Student: How does a nanobody grip a site where greasy side chains sit among charged ones? The target is a cupin domain-containing protein from Gammaproteobacteria.

Target sequence: MPVKHIFSFDSLQNQAGQSVTAPAEVMLGGNPVTTDWPAFDSADGRVSIGIWESEEYHKIKQHPNEMEYCYILEGTVRISDKEGNSQEFSQGQAFIVQPGFDGVWESLGKVRKHYIICQCN

Starting nanobody: QVQLQESGGGLVQAGGSLRLSCAAAGRTDSLFLMGWFRQAPGKEREFVGTMILTDGITYYADSVKGRFIISRDNAKNTVYLQMNSLKPEDTAVYYCAAFDFGGVDGEPKYYWGQGTQVTVSS

Folding the sequences together gives this model.
Amino acid sequence: MPVKHIFSFDSLQNQAGQSVTAPAEVMLGGNPVTTDWPAFDSADGRVSIGIWESEEYHKIKQHPNEMEYCYILEGTVRISDKEGNSQEFSQGQAFIVQPGFDGVWESLGKVRKHYIICQCN
Amino acid sequence: QVQLQESGGGLVQAGGSLRLSCAAAGRTDSLFLMGWFRQAPGKEREFVGTMILTDGITYYADSVKGRFIISRDNAKNTVYLQMNSLKPEDTAVYYCAAFDFGGVDGEPKYYWGQGTQVTVSS
């Protein structure tokens, strides 16, 4: 029996996902089409949790009023700020994009992650 | 405000080369990137290539990688698009674009030039 008020990400394993196309204006390279599997959205719209996947994907990334927790399931992400400082994260690593971040997200080939996005304003 | 002025468009034979210029004027010291987009008739505007102004790193669309080269002058006010080995499918209006994250007291903003026509004949 399912456990009441528990949602397993296993229920998403065989779903096709939702295609999302990044606007051309933020793209720096790669495939602008990504795939999203929403797992939870709070009633007030302030919390979103799910799985995200991209191919090679380089874009401008802005988080003026939200934090994002990322746990990398597959692949490597390079995150750079607007001063050019960068760090890479690979499978099994996690990081937080804090409110106010301006910079660049780079999926270095295929990337799959869990995300939690919370509005912080 | 930032104003962008493109130049260098024109008619060129397939296999030829053309160099586009984009001069930025106004409050340019906070620009994060400058780059190029293009739009062919009946198509959506597509990314061509860009340069991150803080470190000079360039990005290119797959369709132009290896043929187009972005560079800039020492003052960092002007970026160039050197277009080599041109093909008829490169025919489009080319737009210069710049992006500013907006800093502490401004909002993010894209700036666009008026566009310059590049026509590649076979």

Tutor: It has to cover the nonpolar patches without stranding charges. Every structure and binding effect here is predicted by computation, not measured. Numbering runs sequentially along each chain, with no antibody scheme. Each mutant builds on the reference, the best design so far.

Student: What does F101V do in CDR3?

Tutor: Computed binding drops sharply. The binder's Phe101 lies against target Ile60, Gln62, Lys82, Asp102 and Gly103, whereas the valine mutant has no reliable placement. Valine is probably too small to span that surface.

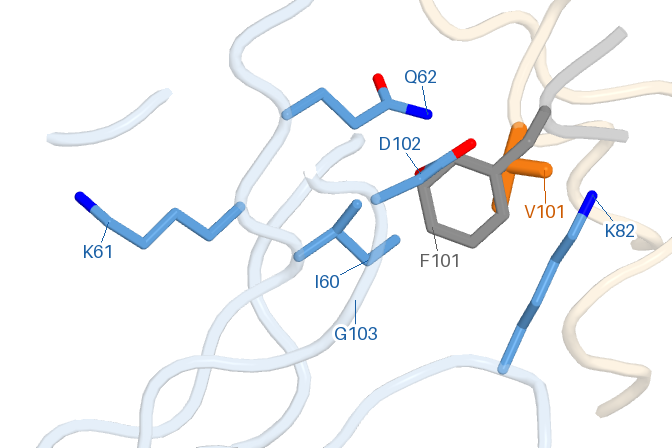
F101V near target Ile60, Gln62 and Lys82, with the old side chain gray, the new one orange and target residues blue. These views use one predicted model apiece and draw its polar contacts as dashes; some don't hold up in repeat predictions, and the text doesn't count them.

Student: And T54R, Y59F and G103L together?

Tutor: This mutant underperforms in silico, and its position is uncertain. In CDR2, Thr54 only grazes target Lys82, while Tyr59 rests on target Leu28, His58 and Glu106, hydrogen-bonding to the last. Phenylalanine lacks the hydroxyl for that bond, but arginine or the leucine replacing the binder's noncontacting Gly103 could also be responsible.

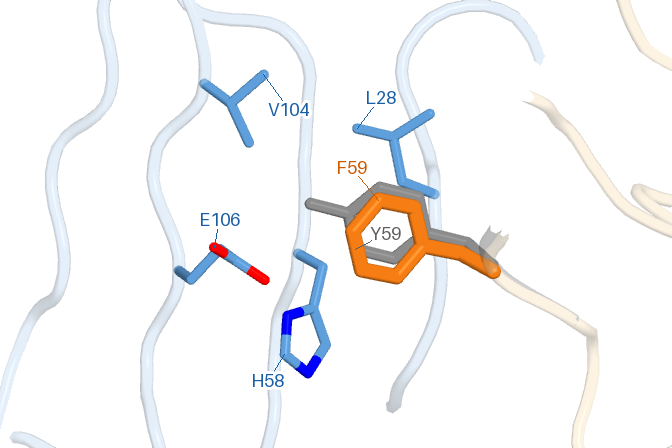
Y59F, overlaid on the reference pose, near target Leu28, His58 and Glu106.

Student: What about Y59W with F99M?

Tutor: Computed binding falls steeply, with no dependable pose. Tryptophan puts a bulkier ring beside target Glu106, and methionine replaces the CDR3 ring touching target Ile60. Either could disturb the fit.

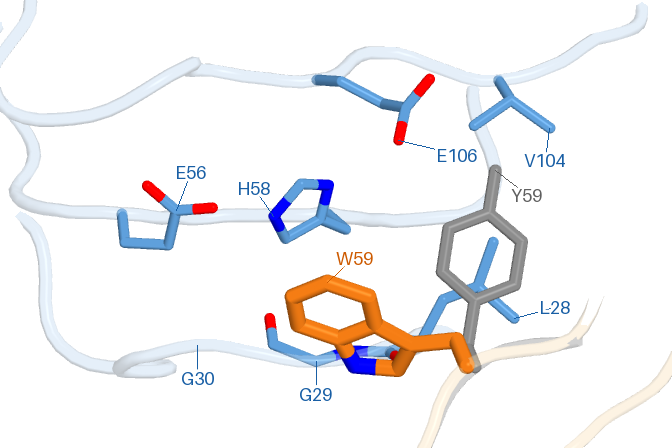
Y59W, overlaid on the reference pose, near target Leu28, His58 and Glu106.

Student: F99T on its own?

Tutor: It underperforms in silico and has no settled pose. Small, polar threonine presumably cannot cover target Ile60 as Phe99 does.

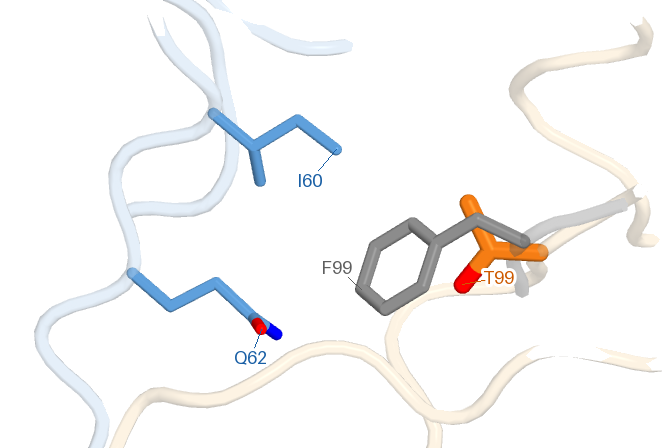
F99T near target Ile60 and Gln62.

Student: How do D55S and F101I fare?

Tutor: Computed binding goes far down, and the placement is unclear. Asp55 in CDR2 merely brushes target Gly84, so I suspect the loss of Phe101's broad contact, though the pairing prevents proof.

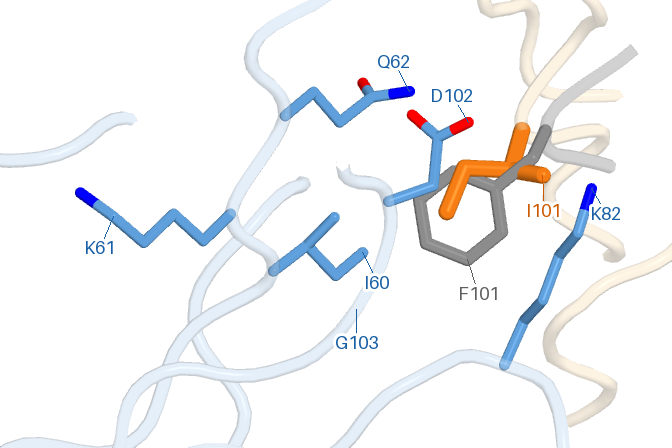
F101I near target Ile60, Gln62 and Lys82.

Student: And F99L?

Tutor: It underperforms badly in silico, without a trustworthy pose. Leucine is hydrophobic too, so target Ile60 seems to need more than greasiness, perhaps a flat ring.

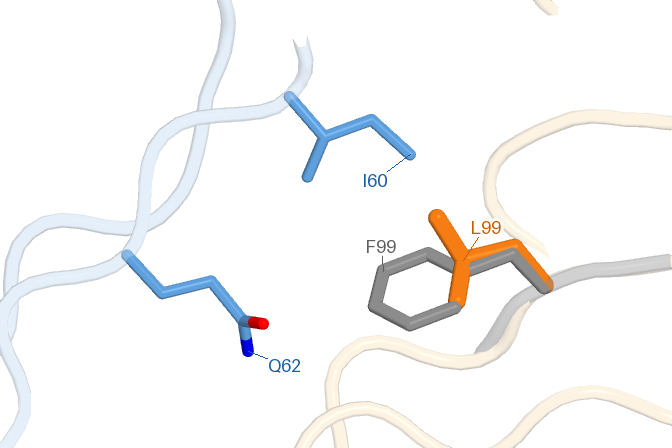
F99L, overlaid on the reference pose, near target Ile60 and Gln62.

Student: What happens with T54V?

Tutor: Computed binding goes up, and this becomes the reference. Swapping threonine's hydroxyl for a methyl turns a glancing contact with target Lys82 into packing against target Glu83, plausibly along its nonpolar portion. The gain comes even though framework Phe37 loses target Ala24 and Glu25, and Phe47 loses target Met27.

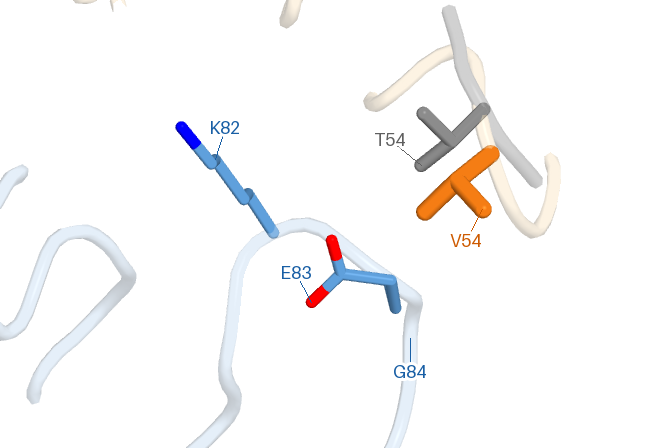
T54V near target Lys82, Glu83 and Gly84.

Student: What does F99E give?

Tutor: A large fall in computed binding, and no convincing pose. Replacing the ring with a carboxylate beside target Ile60 probably sacrifices packing and makes burial costly.

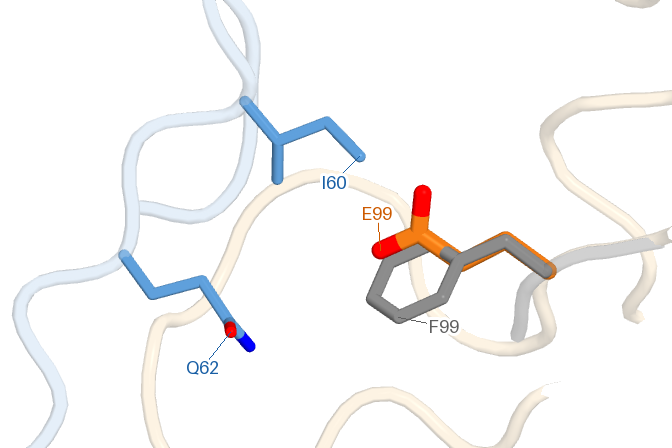
F99E, overlaid on the reference pose, near target Ile60 and Gln62.

Student: And V54Y?

Tutor: Tyrosine underperforms valine in silico, so Val54 stays. Both touch target Glu83, so the contacts don't explain the difference. A compact nonpolar group may simply fit better.

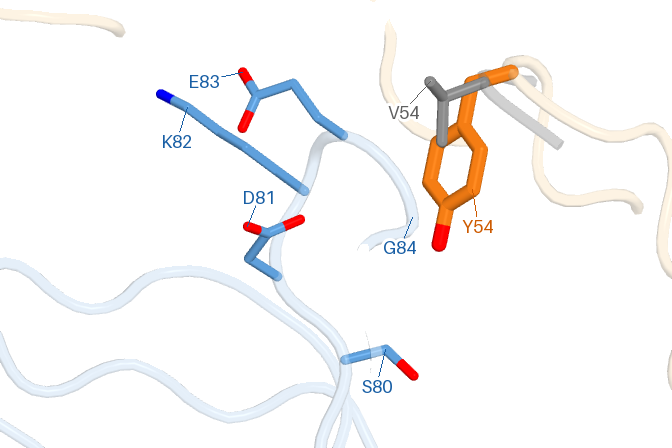
V54Y near target Lys82, Glu83 and Gly84.

Student: How about Y59E with F101L?

Tutor: Computed binding plunges, and the pose is unresolved. Two rings with extensive contacts disappear together, and the new glutamate could repel target Glu106. Their effects cannot be separated.

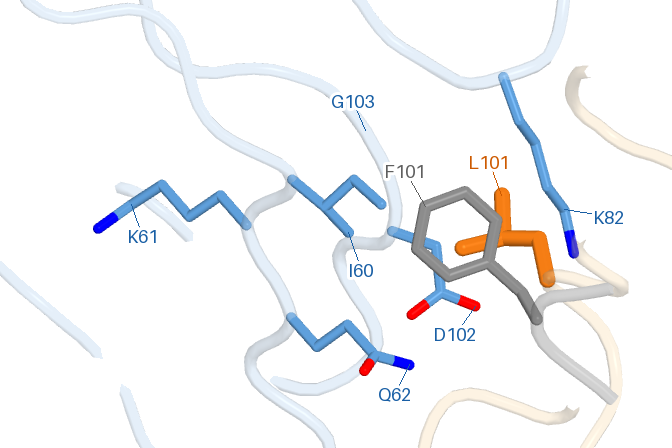
F101L, overlaid on the reference pose, near target Ile60, Gln62 and Lys82.

Student: L33K, T50Q and G103L?

Tutor: The trio underperforms heavily in silico, with no clear placement. Leu33 in CDR1 sits against target Ile60, an awkward neighbor for charged lysine. However, the binder's Thr50 and Gly103 skim target Leu28 and Lys82 respectively, so added bulk there might also matter.

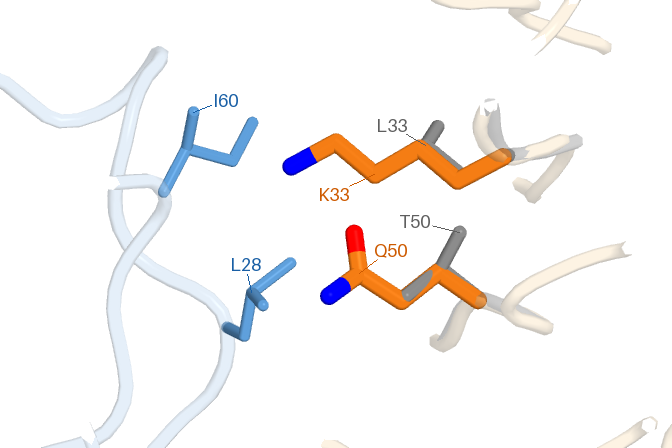
L33K and T50Q, overlaid on the reference pose, near target Ile60 and Leu28.

Student: What about F101H?

Tutor: Computed binding is much lower, and the pose is uncertain. Histidine keeps a ring, but a smaller, more polar one. Taken with valine, this suggests the surface around target Ile60 and Lys82 prefers a broad nonpolar face.

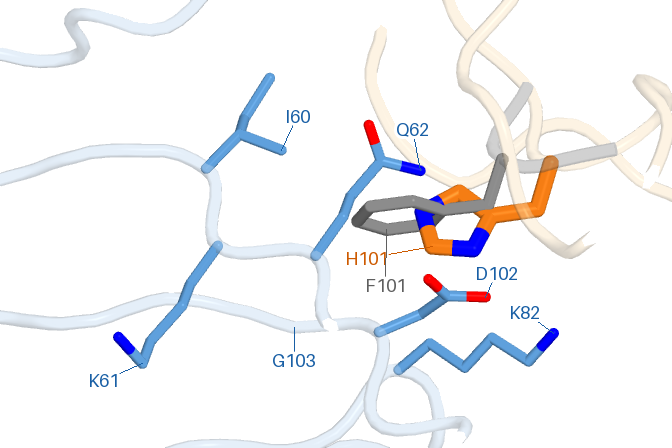
F101H, overlaid on the reference pose, near target Ile60, Gln62 and Lys82.

Student: And I52V, I57K and P108M?

Tutor: This mutant outperforms the reference in silico and replaces it. In CDR2, position 52 makes no lasting contact before or after. Lys57, unlike the isoleucine, reaches the target, forming a salt bridge with Glu106, though near the like-charged Arg78. In CDR3, Met108 contacts target Val26 where proline touched Gln62, and Phe101 also stops packing on Gln62. The salt bridge and the nonpolar contact are both plausible contributors, but neither is isolated.

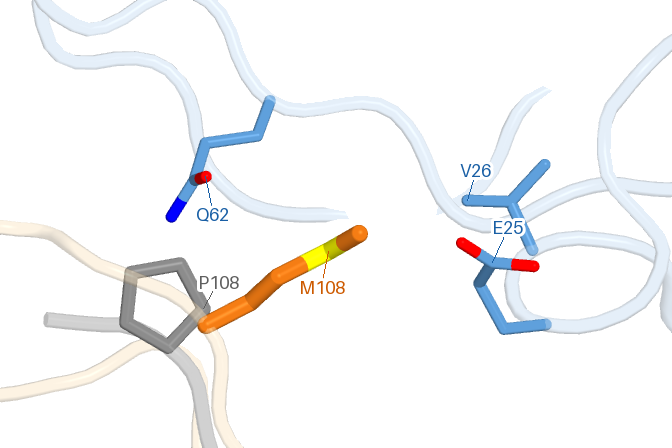
P108M near target Glu25, Val26 and Gln62.

Student: What does D105G do?

Tutor: Computed binding is essentially unchanged, so the reference keeps Asp105. Neither residue at this CDR3 position holds a contact with the target, which fits the result.

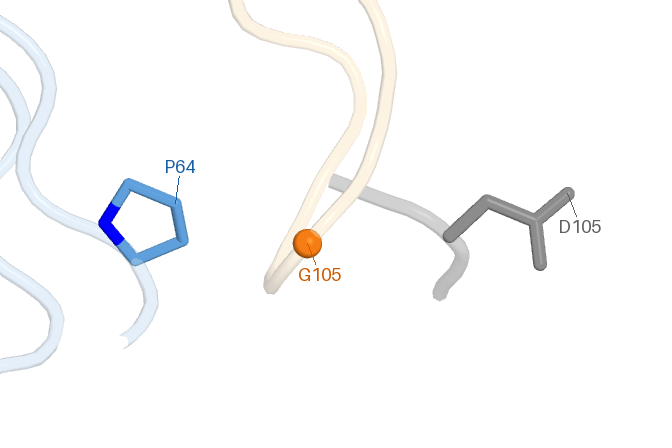
D105G near target Pro64, with the old binder overlaid on the new pose.

Student: And D55T with K109E?

Tutor: Computed binding rises, and both substitutions are kept. Thr55 settles against target Gly84, which aspartate only brushed. Shedding a negative charge near target Glu83 may help too. Position 109 in CDR3 makes no steady contact either way, but its charge reversal could still contribute.

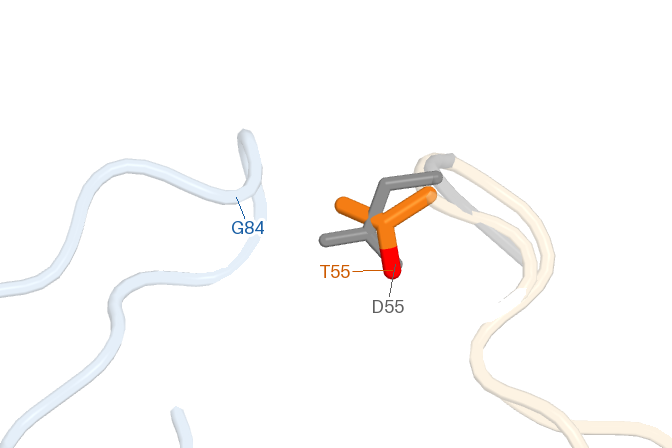
D55T near target Gly84.

Student: Which design comes out best overall?

Tutor: That last mutant, carrying I52V, T54V, D55T, I57K, P108M and K109E. It far outperforms the start in silico, and its interface is predicted with confidence.

Final nanobody: QVQLQESGGGLVQAGGSLRLSCAAAGRTDSLFLMGWFRQAPGKEREFVGTMVLVTGKTYYADSVKGRFIISRDNAKNTVYLQMNSLKPEDTAVYYCAAFDFGGVDGEMEYYWGQGTQVTVSS

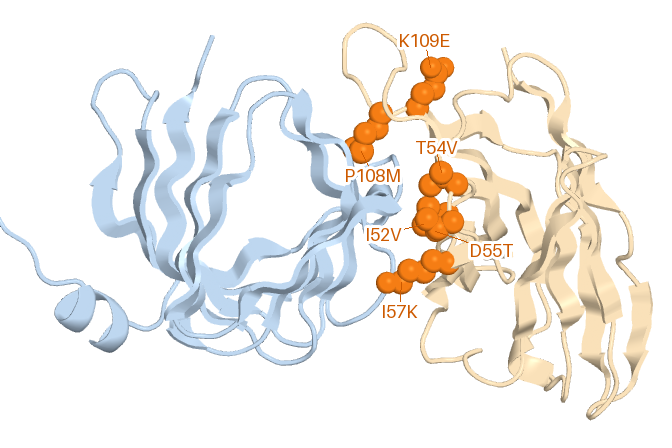
The final complex, with the target pale blue, the binder pale orange and side chains that differ from the start as orange spheres.

Student: So what does this target want from a binder?

Tutor: The predictions favor a hydrophobic cluster over target Ile60, made of the binder's Leu33, Phe99 and Phe101, with the clearest evidence for the two rings. They also favor keeping Tyr59 against target Leu28, His58 and Glu106, although it never changes alone. In the final model, binder Phe32 covers target Lys82 and Val104, Phe47 meets Leu28, Tyr110 meets Glu25, and the CDR3 backbone hydrogen-bonds to Gln62.

Around that core, they favor compact, nonpolar Val54 against target Glu83. With less individual certainty, they support neutral Thr55 at target Gly84, positive Lys57 beside Glu106, and hydrophobic Met108 on Val26. They argue against tyrosine at binder position 54, and above all against smaller, polar or charged replacements for Phe99 and Phe101.